The target is a PH domain-containing protein from Phytophthora.

Target sequence: MEGYLEKQSSENPKLWKKRWFVMQESKLFYYKSQGDVKEQKPTDDTCCGVISMENIESVTTAKDFGVAAFQIRMESRRYVLRAESKDMMHEWLFNFQKSIANIVSALSRSQVCVRLSFNGIVCD

Starting nanobody, numbered sequentially rather than by an antibody scheme: DVQLQASGGGSVQAGGSLRLSCVASQNILILDSMGWYRQVPGSQRERVALISDGSPFYAGSVEGRFTISRDNAKNSIYLQMNNLKPEDSAVYYCRAQGDDEYWGQGTQVTVSS

In silico complex, binder last:
């Protein structure tokens, strides 16, 4: 899945930056614009950052930031993102659930767990 | 603005090691990513290593030989370069991605055969 999301600035929480997000395999890449996407590798010189989905602790709605806002919580950082609509936010959440479920199904070989959509089941 | 100070360059023989350092003027935990680039005269800069949310990523030409790391208490990233080859000779630059791109000054790495 890919598309524009507004990302809350970590340098100034009152500001929002538009970023092109690409979910591929177990990674979420983000760029300043769609035109900046090259090989969809962390070594793309235009890639702003990479979120490794195995390191995500939770993905939840963030209603305090709007009806289409959600948040990704990592060990040392939180991302607050806004989709163009509530429907688009739900599509992103579904794709996060799908990718995390694939990671969880491989947990027999790994100690990494995530909290998304586990009905109160928590693994760290 | 984020200010970056890169250091640790020098001359070594092939097979040798060097460690580059980059100190940021702000808390690096709030940055999207930091990384190392290198440039040979007459060529484009290339990304050598990236650290994003503590996860390291490498160009294929350096994977297994170089290690990027982060020290949050010192607002620093490092590049440990092992088994250096003459083709690793370049000016190395530290880069941070926050709201904007921030660049350090270069540090020269020279590997002689």
């Amino acid at each position: 899945m890919e598309g524009y999301l507004e990302k809350q600035s970590s340098e100034n929480p009152k500001l929002w930056k538009k970023r092109w997000f690409v979910m591929q395999e177990s990674k979420l890449f983000y760029y300043k614009s769609q035109g900046d996407v090259k090989e969809q590798k962390p070594t793309d010189d235009t890639c702003c950052g990479v979120i490794s989905m195995e390191n995500i602790e939770s993905v939840t709605t963030a209603k305090d930031f709007g009806v289409a806002a959600f948040q990704i919580r990592m060990e040392s950082r939180r991302y607050v993102l806004r989709a163009e609509s509530k429907d688009m936010m739900h599509e992103w959440l579904f794709n996060f659930q799908k990718s995390i479920a694939n990671i969880v199904s491989a947990l027999s070989r790994s100690q990494v767990c995530v909290r998304l959509s586990f009905n109160g089941i928590v693994c760290d | 603005d984020v200010q970056l100070q890169a250091s640790g360059g020098g001359s070594v023989q092939a097979g040798g090691s060097l460690r580059l350092s980059c100190v940021a003027s702000q808390n690096i935990l709030i940055l999207d990513s930091m990384g190392w680039y290198r440039q040979v005269p007459g060529s484009q800069r290339e990304r050598v290593a990236l650290i994003s949310d503590g996860s390291p990523f490498y160009a294929g030409s350096v994977e297994g030989r170089f290690t990027i790391s982060r020290d949050n208490a010192k607002n620093s990233i490092y590049l440990q370069m092992n088994n250096l080859k003459p083709e690793d000779s370049a000016v190395y630059y530290c880069r941070a991605q926050g709201d904007d791109e921030y660049w350090g000054q270069g540090t020269q790495v020279t590997v002689s055969s």

All structures and effects described here come from a predictive model, not from measurement, and real binding may differ.

The first mutant, L31Y with L50W, is predicted to bind about as tightly as the starting design, which stays in place. In the binder's CDR1, Tyr31 keeps the backbone hydrogen bond to target Arg77. In CDR2, Leu50 rests against target Pro42, while tryptophan also reaches Cys47, Gly49 and Val50 and bonds to the Pro42 backbone. The binder's framework Arg47 loses its own bond to that backbone, so the gain may be partly an exchange.

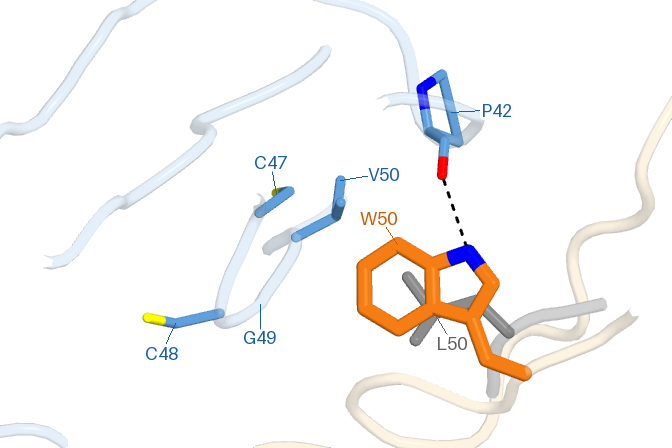
L50W beside target Pro42, Cys47, Gly49 and Val50, with the old side chain gray, the new one orange and target residues blue. Dashes in these pictures mark polar contacts in a single prediction; a bond that most other predictions lack is treated as absent in the text.

Combining S52W with Y102R is predicted to destabilize the complex. The binder's CDR2 Ser52 hydrogen-bonds to the backbone of Val50 in a target strand. Tryptophan gives up that bond to lie against target Lys27, Pro42 and Val50, and binder Ser33 and Arg47 lose bonds too. In CDR3, Arg102 replaces a hydrogen bond to target Glu11 with a salt bridge, which apparently cannot compensate.

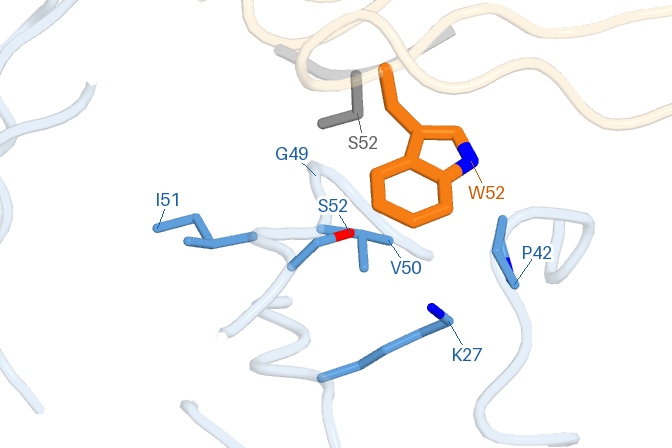
S52W with target Lys27, Pro42 and Val50.

The L31F and Q97R mutant is predicted to bind more weakly. Binder Phe31 preserves the backbone bond to target Arg77, and CDR3 Arg97 stays against target Cys48 while adding bonds to the backbones of Asp45 and Cys47. However, binder Asp53 loses target Tyr79, and binder Asp99 loses its backbone bond to target Arg19. These local gains may come at the expense of the wider fit.

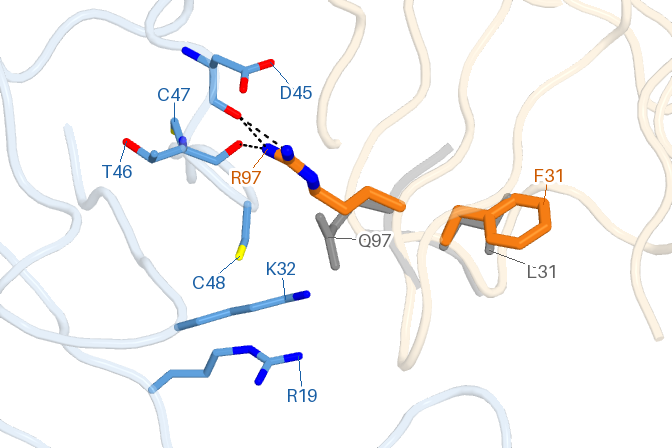
Q97R and L31F with target Arg19, Asp45, Cys47 and Cys48.

Together, L29R and R95K are predicted to boost binding, and this mutant becomes the best design so far. The contacts offer little explanation. Arg29 in CDR1 has no lasting target partner, and Lys95 at the base of CDR3 only grazes target Asp45, much as arginine did. Elsewhere, binder Glu101 gains a salt bridge to target Lys32, while binder Leu31 loses its bond to target Arg77.

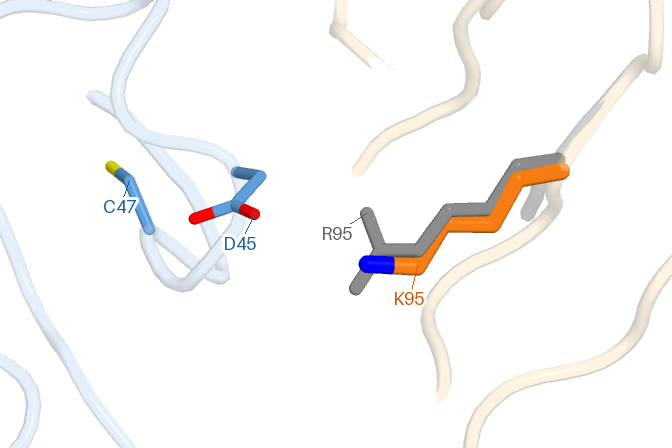
R95K near target Asp45 and Cys47.

Swapping in L50S and D53A is predicted to diminish binding relative to this new design. Binder position 50 makes only glancing contact either way. The CDR2 residue Asp53, however, lies against target Met74, Arg77 and Tyr79 and hydrogen-bonds to the tyrosine, whereas alanine keeps only Met74. Removing a carboxylate from beside a hydroxyl and a positive charge is a plausible cost.

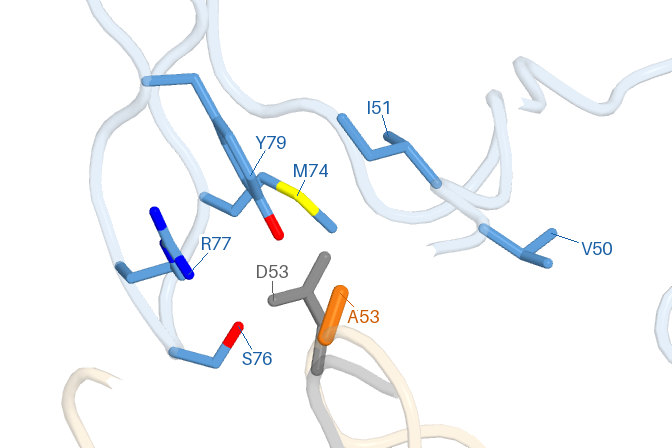
D53A with target Met74, Arg77 and Tyr79.

With S52V and E101R, the nanobody is predicted to bind more weakly. Binder Val52 touches target Pro42 and Val50 but, like tryptophan, loses serine's bond to the strand. In CDR3, Arg101 gives up the salt bridge to target Lys32, whose charge it now shares, and bonds to the backbone of target Asp45 instead. Either loss could matter.

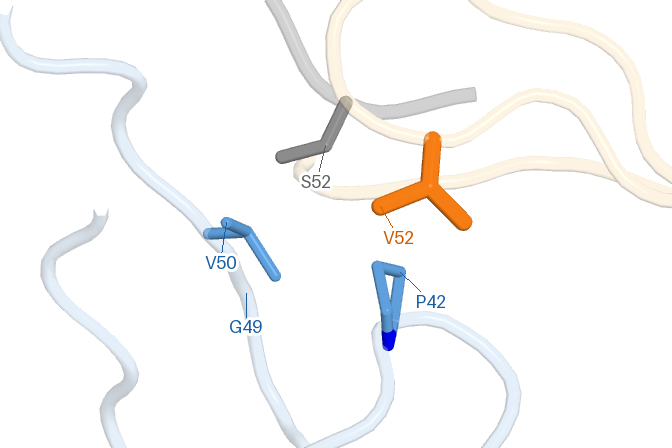
S52V with target Pro42, Gly49 and Val50.

The pair I30F and E101D is predicted to leave binding essentially unchanged and is not kept. The binder's CDR1 Ile30 sits against the target loop at Ser10 and Glu11, with a backbone bond to Ser10, while phenylalanine only brushes the loop. Binder Asp101, though shorter than glutamate, still pairs with target Lys32.

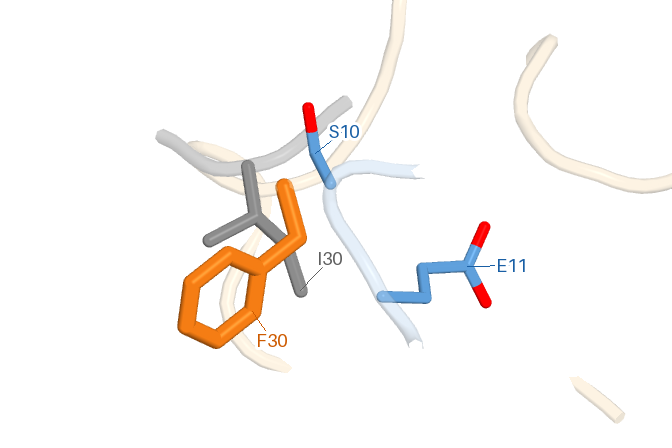
I30F beside target Ser10 and Glu11.

For I30T with G98A, the predicted stability of the complex is about the same, so the best design so far stands. Binder Thr30 also loosens the contact with target Ser10, while the added methyl of CDR3 Ala98 meets target Glu11. Binder Leu31 recovers its bond to target Arg77, and these small shifts may balance out.

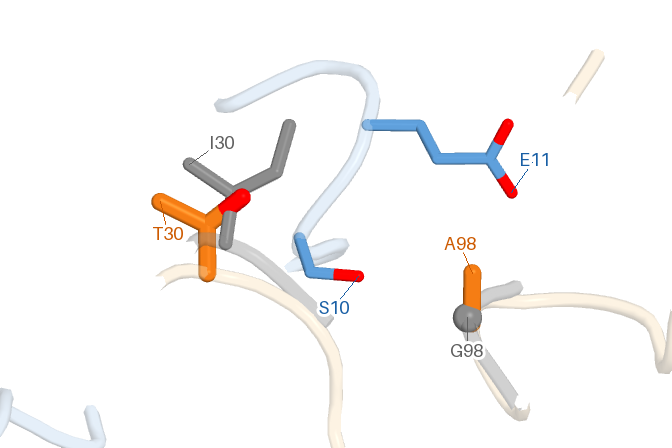
I30T and G98A beside target Ser10 and Glu11.

Introducing I30L and F57Y is predicted to stabilize the complex, and both swaps are carried forward. Binder Leu30 retains the backbone bond to target Ser10, with less side-chain contact. In CDR2, Tyr57 keeps the ring against target Lys27, Pro42 and Val50, and its hydroxyl offers a new bond to the target's Ser52. Binder Asp53 also gains a salt bridge to target Arg77. Adding polar contacts while preserving the aromatic fit may help, though neither swap is tested alone.

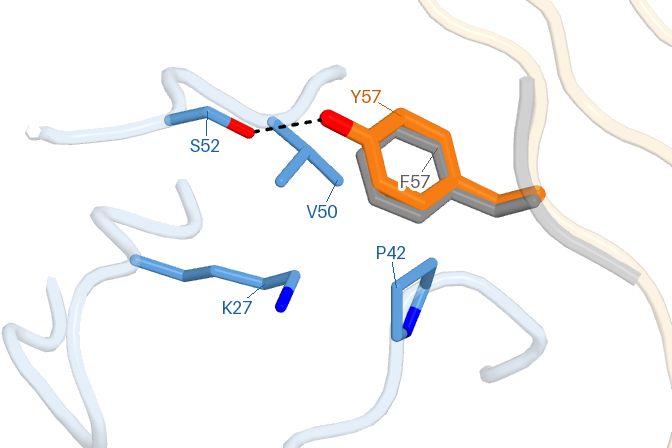
F57Y with target Lys27, Pro42, Val50 and Ser52.

The reversal L30I, paired with E101D, is predicted to diminish binding. Binder Ile30 lies against target Ser10 and Glu11 but lacks leucine's backbone bond, and binder Asp101 keeps its bridge to target Lys32. Farther away, binder Asp53 loses its bridge to target Arg77 and binder Tyr37 leaves target Asp45, so the cost may be indirect.

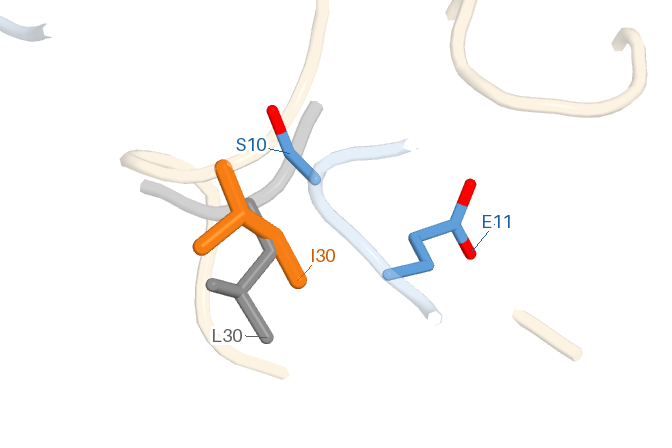
L30I beside target Ser10 and Glu11.

Two CDR2 swaps, L50I and Y58F, are predicted to destabilize the complex. Their own contacts do not show why: binder Ile50 still meets target Pro42, and binder residue 58 only skims target Thr43 with or without its hydroxyl. The salt bridge between binder Asp53 and target Arg77 is again lost, which may contribute.

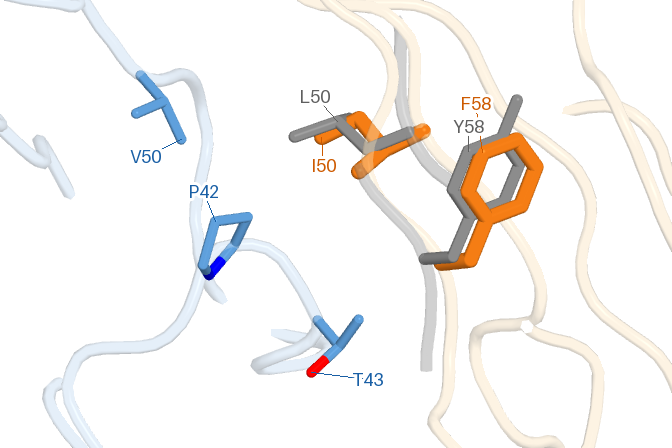
L50I and Y58F with target Pro42, Thr43 and Val50.

A mutant carrying L31F and S33G in CDR1 is predicted to bind more weakly. Binder Phe31 gains a backbone bond to target Arg77, but glycine removes the hydrogen bond from binder Ser33 to the backbone of target Cys48. Binder Asp32 picks up salt bridges to target Lys17 and Arg19, while binder Asp53 loses its own. The small serine hydroxyl may help position the loop.

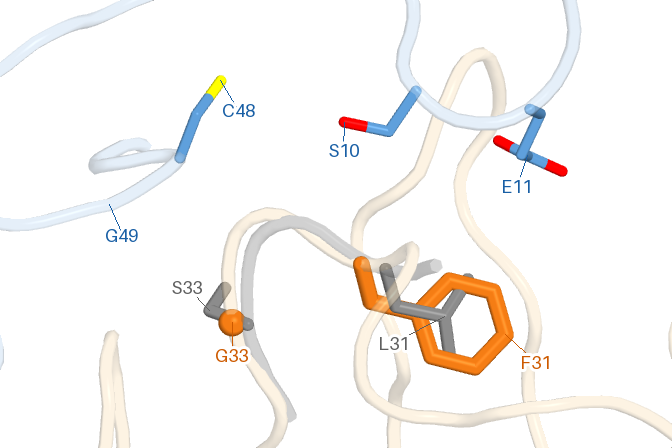
L31F and S33G with target Ser10, Glu11, Cys48 and Gly49.

Pairing L31I with S52D is predicted to diminish binding sharply. Binder residue 31 remains marginal to the interface. Binder Asp52 loses the bond to target Val50, and neighboring Asp53 loses both its bridge to target Arg77 and its bond to Tyr79. Aspartate normally cannot donate a hydrogen bond as serine does, and a charge pressed against a strand backbone is probably costly.

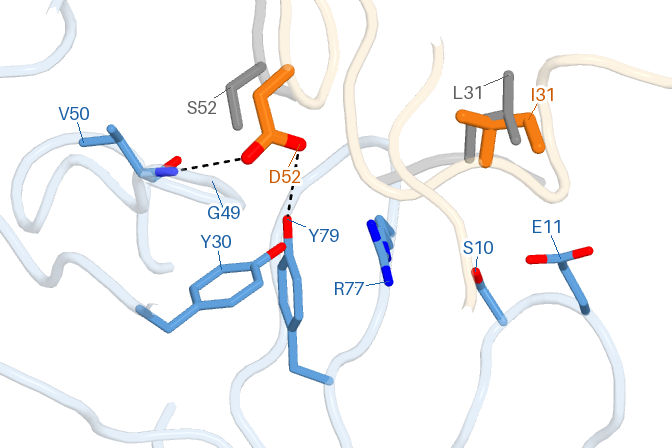
S52D and L31I with target Ser10, Val50, Arg77 and Tyr79.

The swaps S33L and D53T are predicted to destabilize the complex severely. Binder Leu33 trades the bond to target Cys48 for contact with Cys47 and Gly49. Binder Thr53 finds bonds to target Val50 and Asn55 but abandons Arg77 and Tyr79. The new contacts seem poor substitutes for a well-placed hydroxyl and a matched charge.

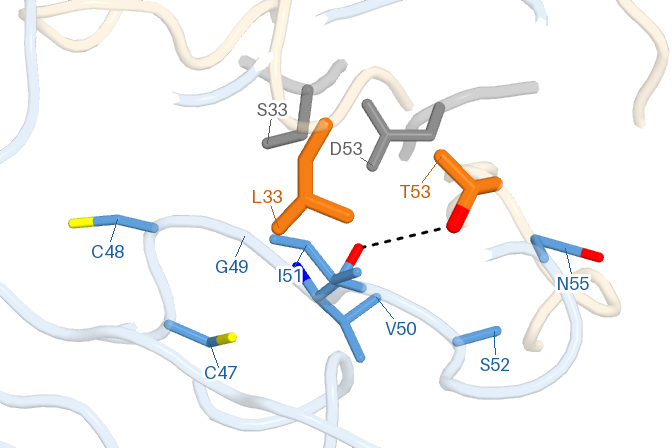
D53T and S33L with target Cys48, Gly49, Val50 and Asn55.

The mutant with L31F and E101D is predicted to bind more tightly and takes over as the best design so far. The swapped residues reveal little: binder Phe31 only grazes target Glu11 and Arg77, and binder Asp101 keeps the bridge to target Lys32. Elsewhere, binder Gln26 gains a bond to target Glu11 and binder Arg47 one to the backbone of target Asp45, although Leu30 and Tyr37 of the binder lose bonds. Both swaps have appeared in mutants that fared worse, so their effect seems to depend on what accompanies them.

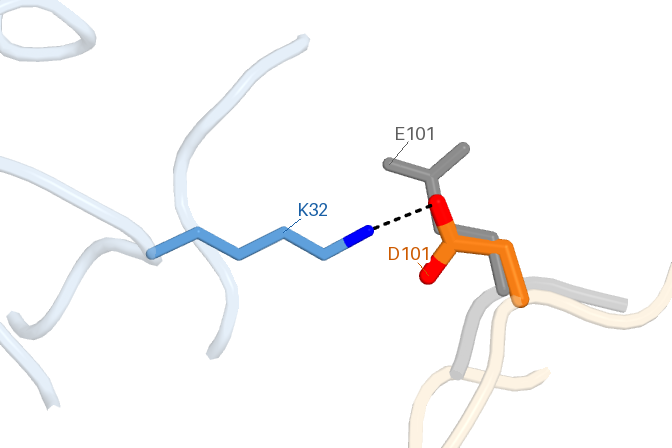
E101D with target Lys32.

Making R29L and Q97E is predicted to neither boost nor diminish binding appreciably, and the swaps are dropped. Binder residue 29 has no consistent target contact in either form. Binder Glu97 stays against target Cys48 but loses glutamine's bond to the Cys47 backbone. A new salt bridge from binder Asp32 to target Lys17 may offset this.

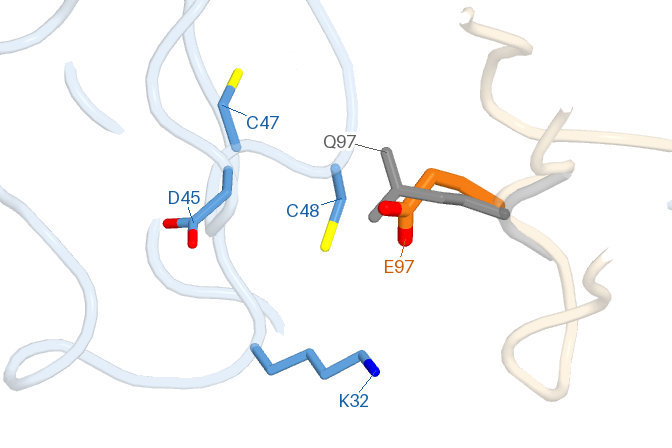
Q97E with target Lys32, Asp45, Cys47 and Cys48.

Replacing two CDR2 residues, Y57L and A59G, is predicted to diminish binding. Binder Leu57 leaves the patch of target Lys27, Pro42 and Val50 and touches Thr43 instead, while binder Gly59 loses a faint contact with Thr43. Binder Arg47 also sheds bonds to target Asp45 and Cys47. A flat ring probably covers this patch better than a branched chain.

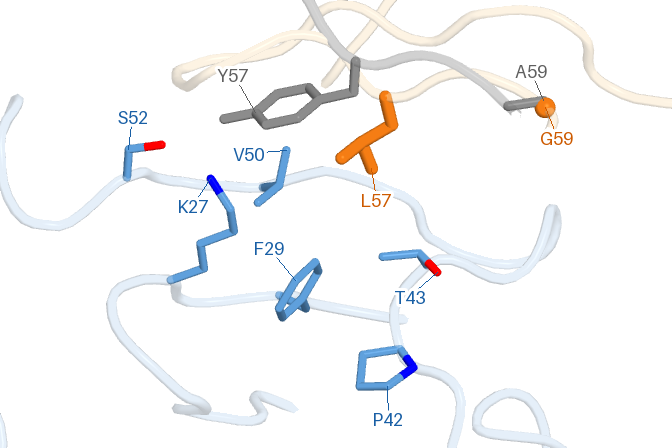
Y57L and A59G with target Lys27, Pro42, Thr43 and Val50.

The best design overall carries L29R, I30L, L31F, F57Y, R95K and E101D. It is predicted to bind far more tightly than the starting nanobody, with a confidently modelled interface.

Final sequence: DVQLQASGGGSVQAGGSLRLSCVASQNIRLFDSMGWYRQVPGSQRERVALISDGSPYYAGSVEGRFTISRDNAKNSIYLQMNNLKPEDSAVYYCKAQGDDDYWGQGTQVTVSS

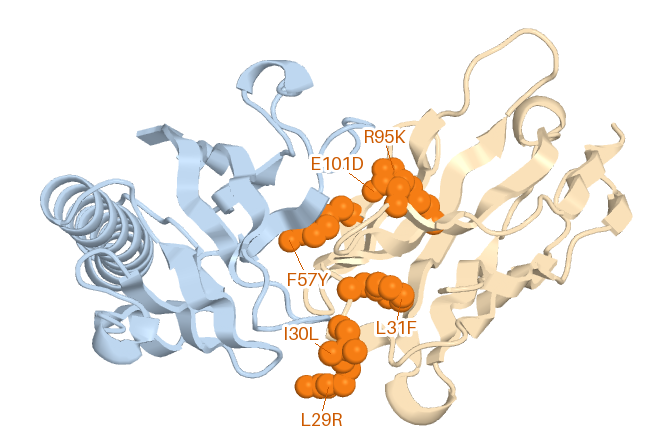
The final complex, with the target pale blue, the binder pale orange and side chains that differ from the start as orange spheres.

Against this target, the predictions favor small hydrogen-bonding side chains facing the strand from Cys48 to Val50, supplied by binder Ser33 and Ser52. They favor an aromatic ring at binder position 57 over target Lys27, Pro42 and Val50. Acidic groups suit the target's positive charges: binder Asp32 meets Lys7 and Arg77, Asp53 meets Arg77 and bonds to Tyr79, and an acid at 101 meets Lys32. Binder Arg47 holds the backbone of the target loop from Pro42 to Cys47, and binder Asp99 engages the loop around target Glu11, though neither they nor Asp32 are varied.

Binder positions 29 to 31 appear more tolerant, with preferences that depend on context. Because the swaps come in pairs, individual effects remain inferences, but the predictions argue against replacing either serine with something greasy, placing an acid at 52, removing the acid at 53 or the ring at 57, and reversing the charge at 101.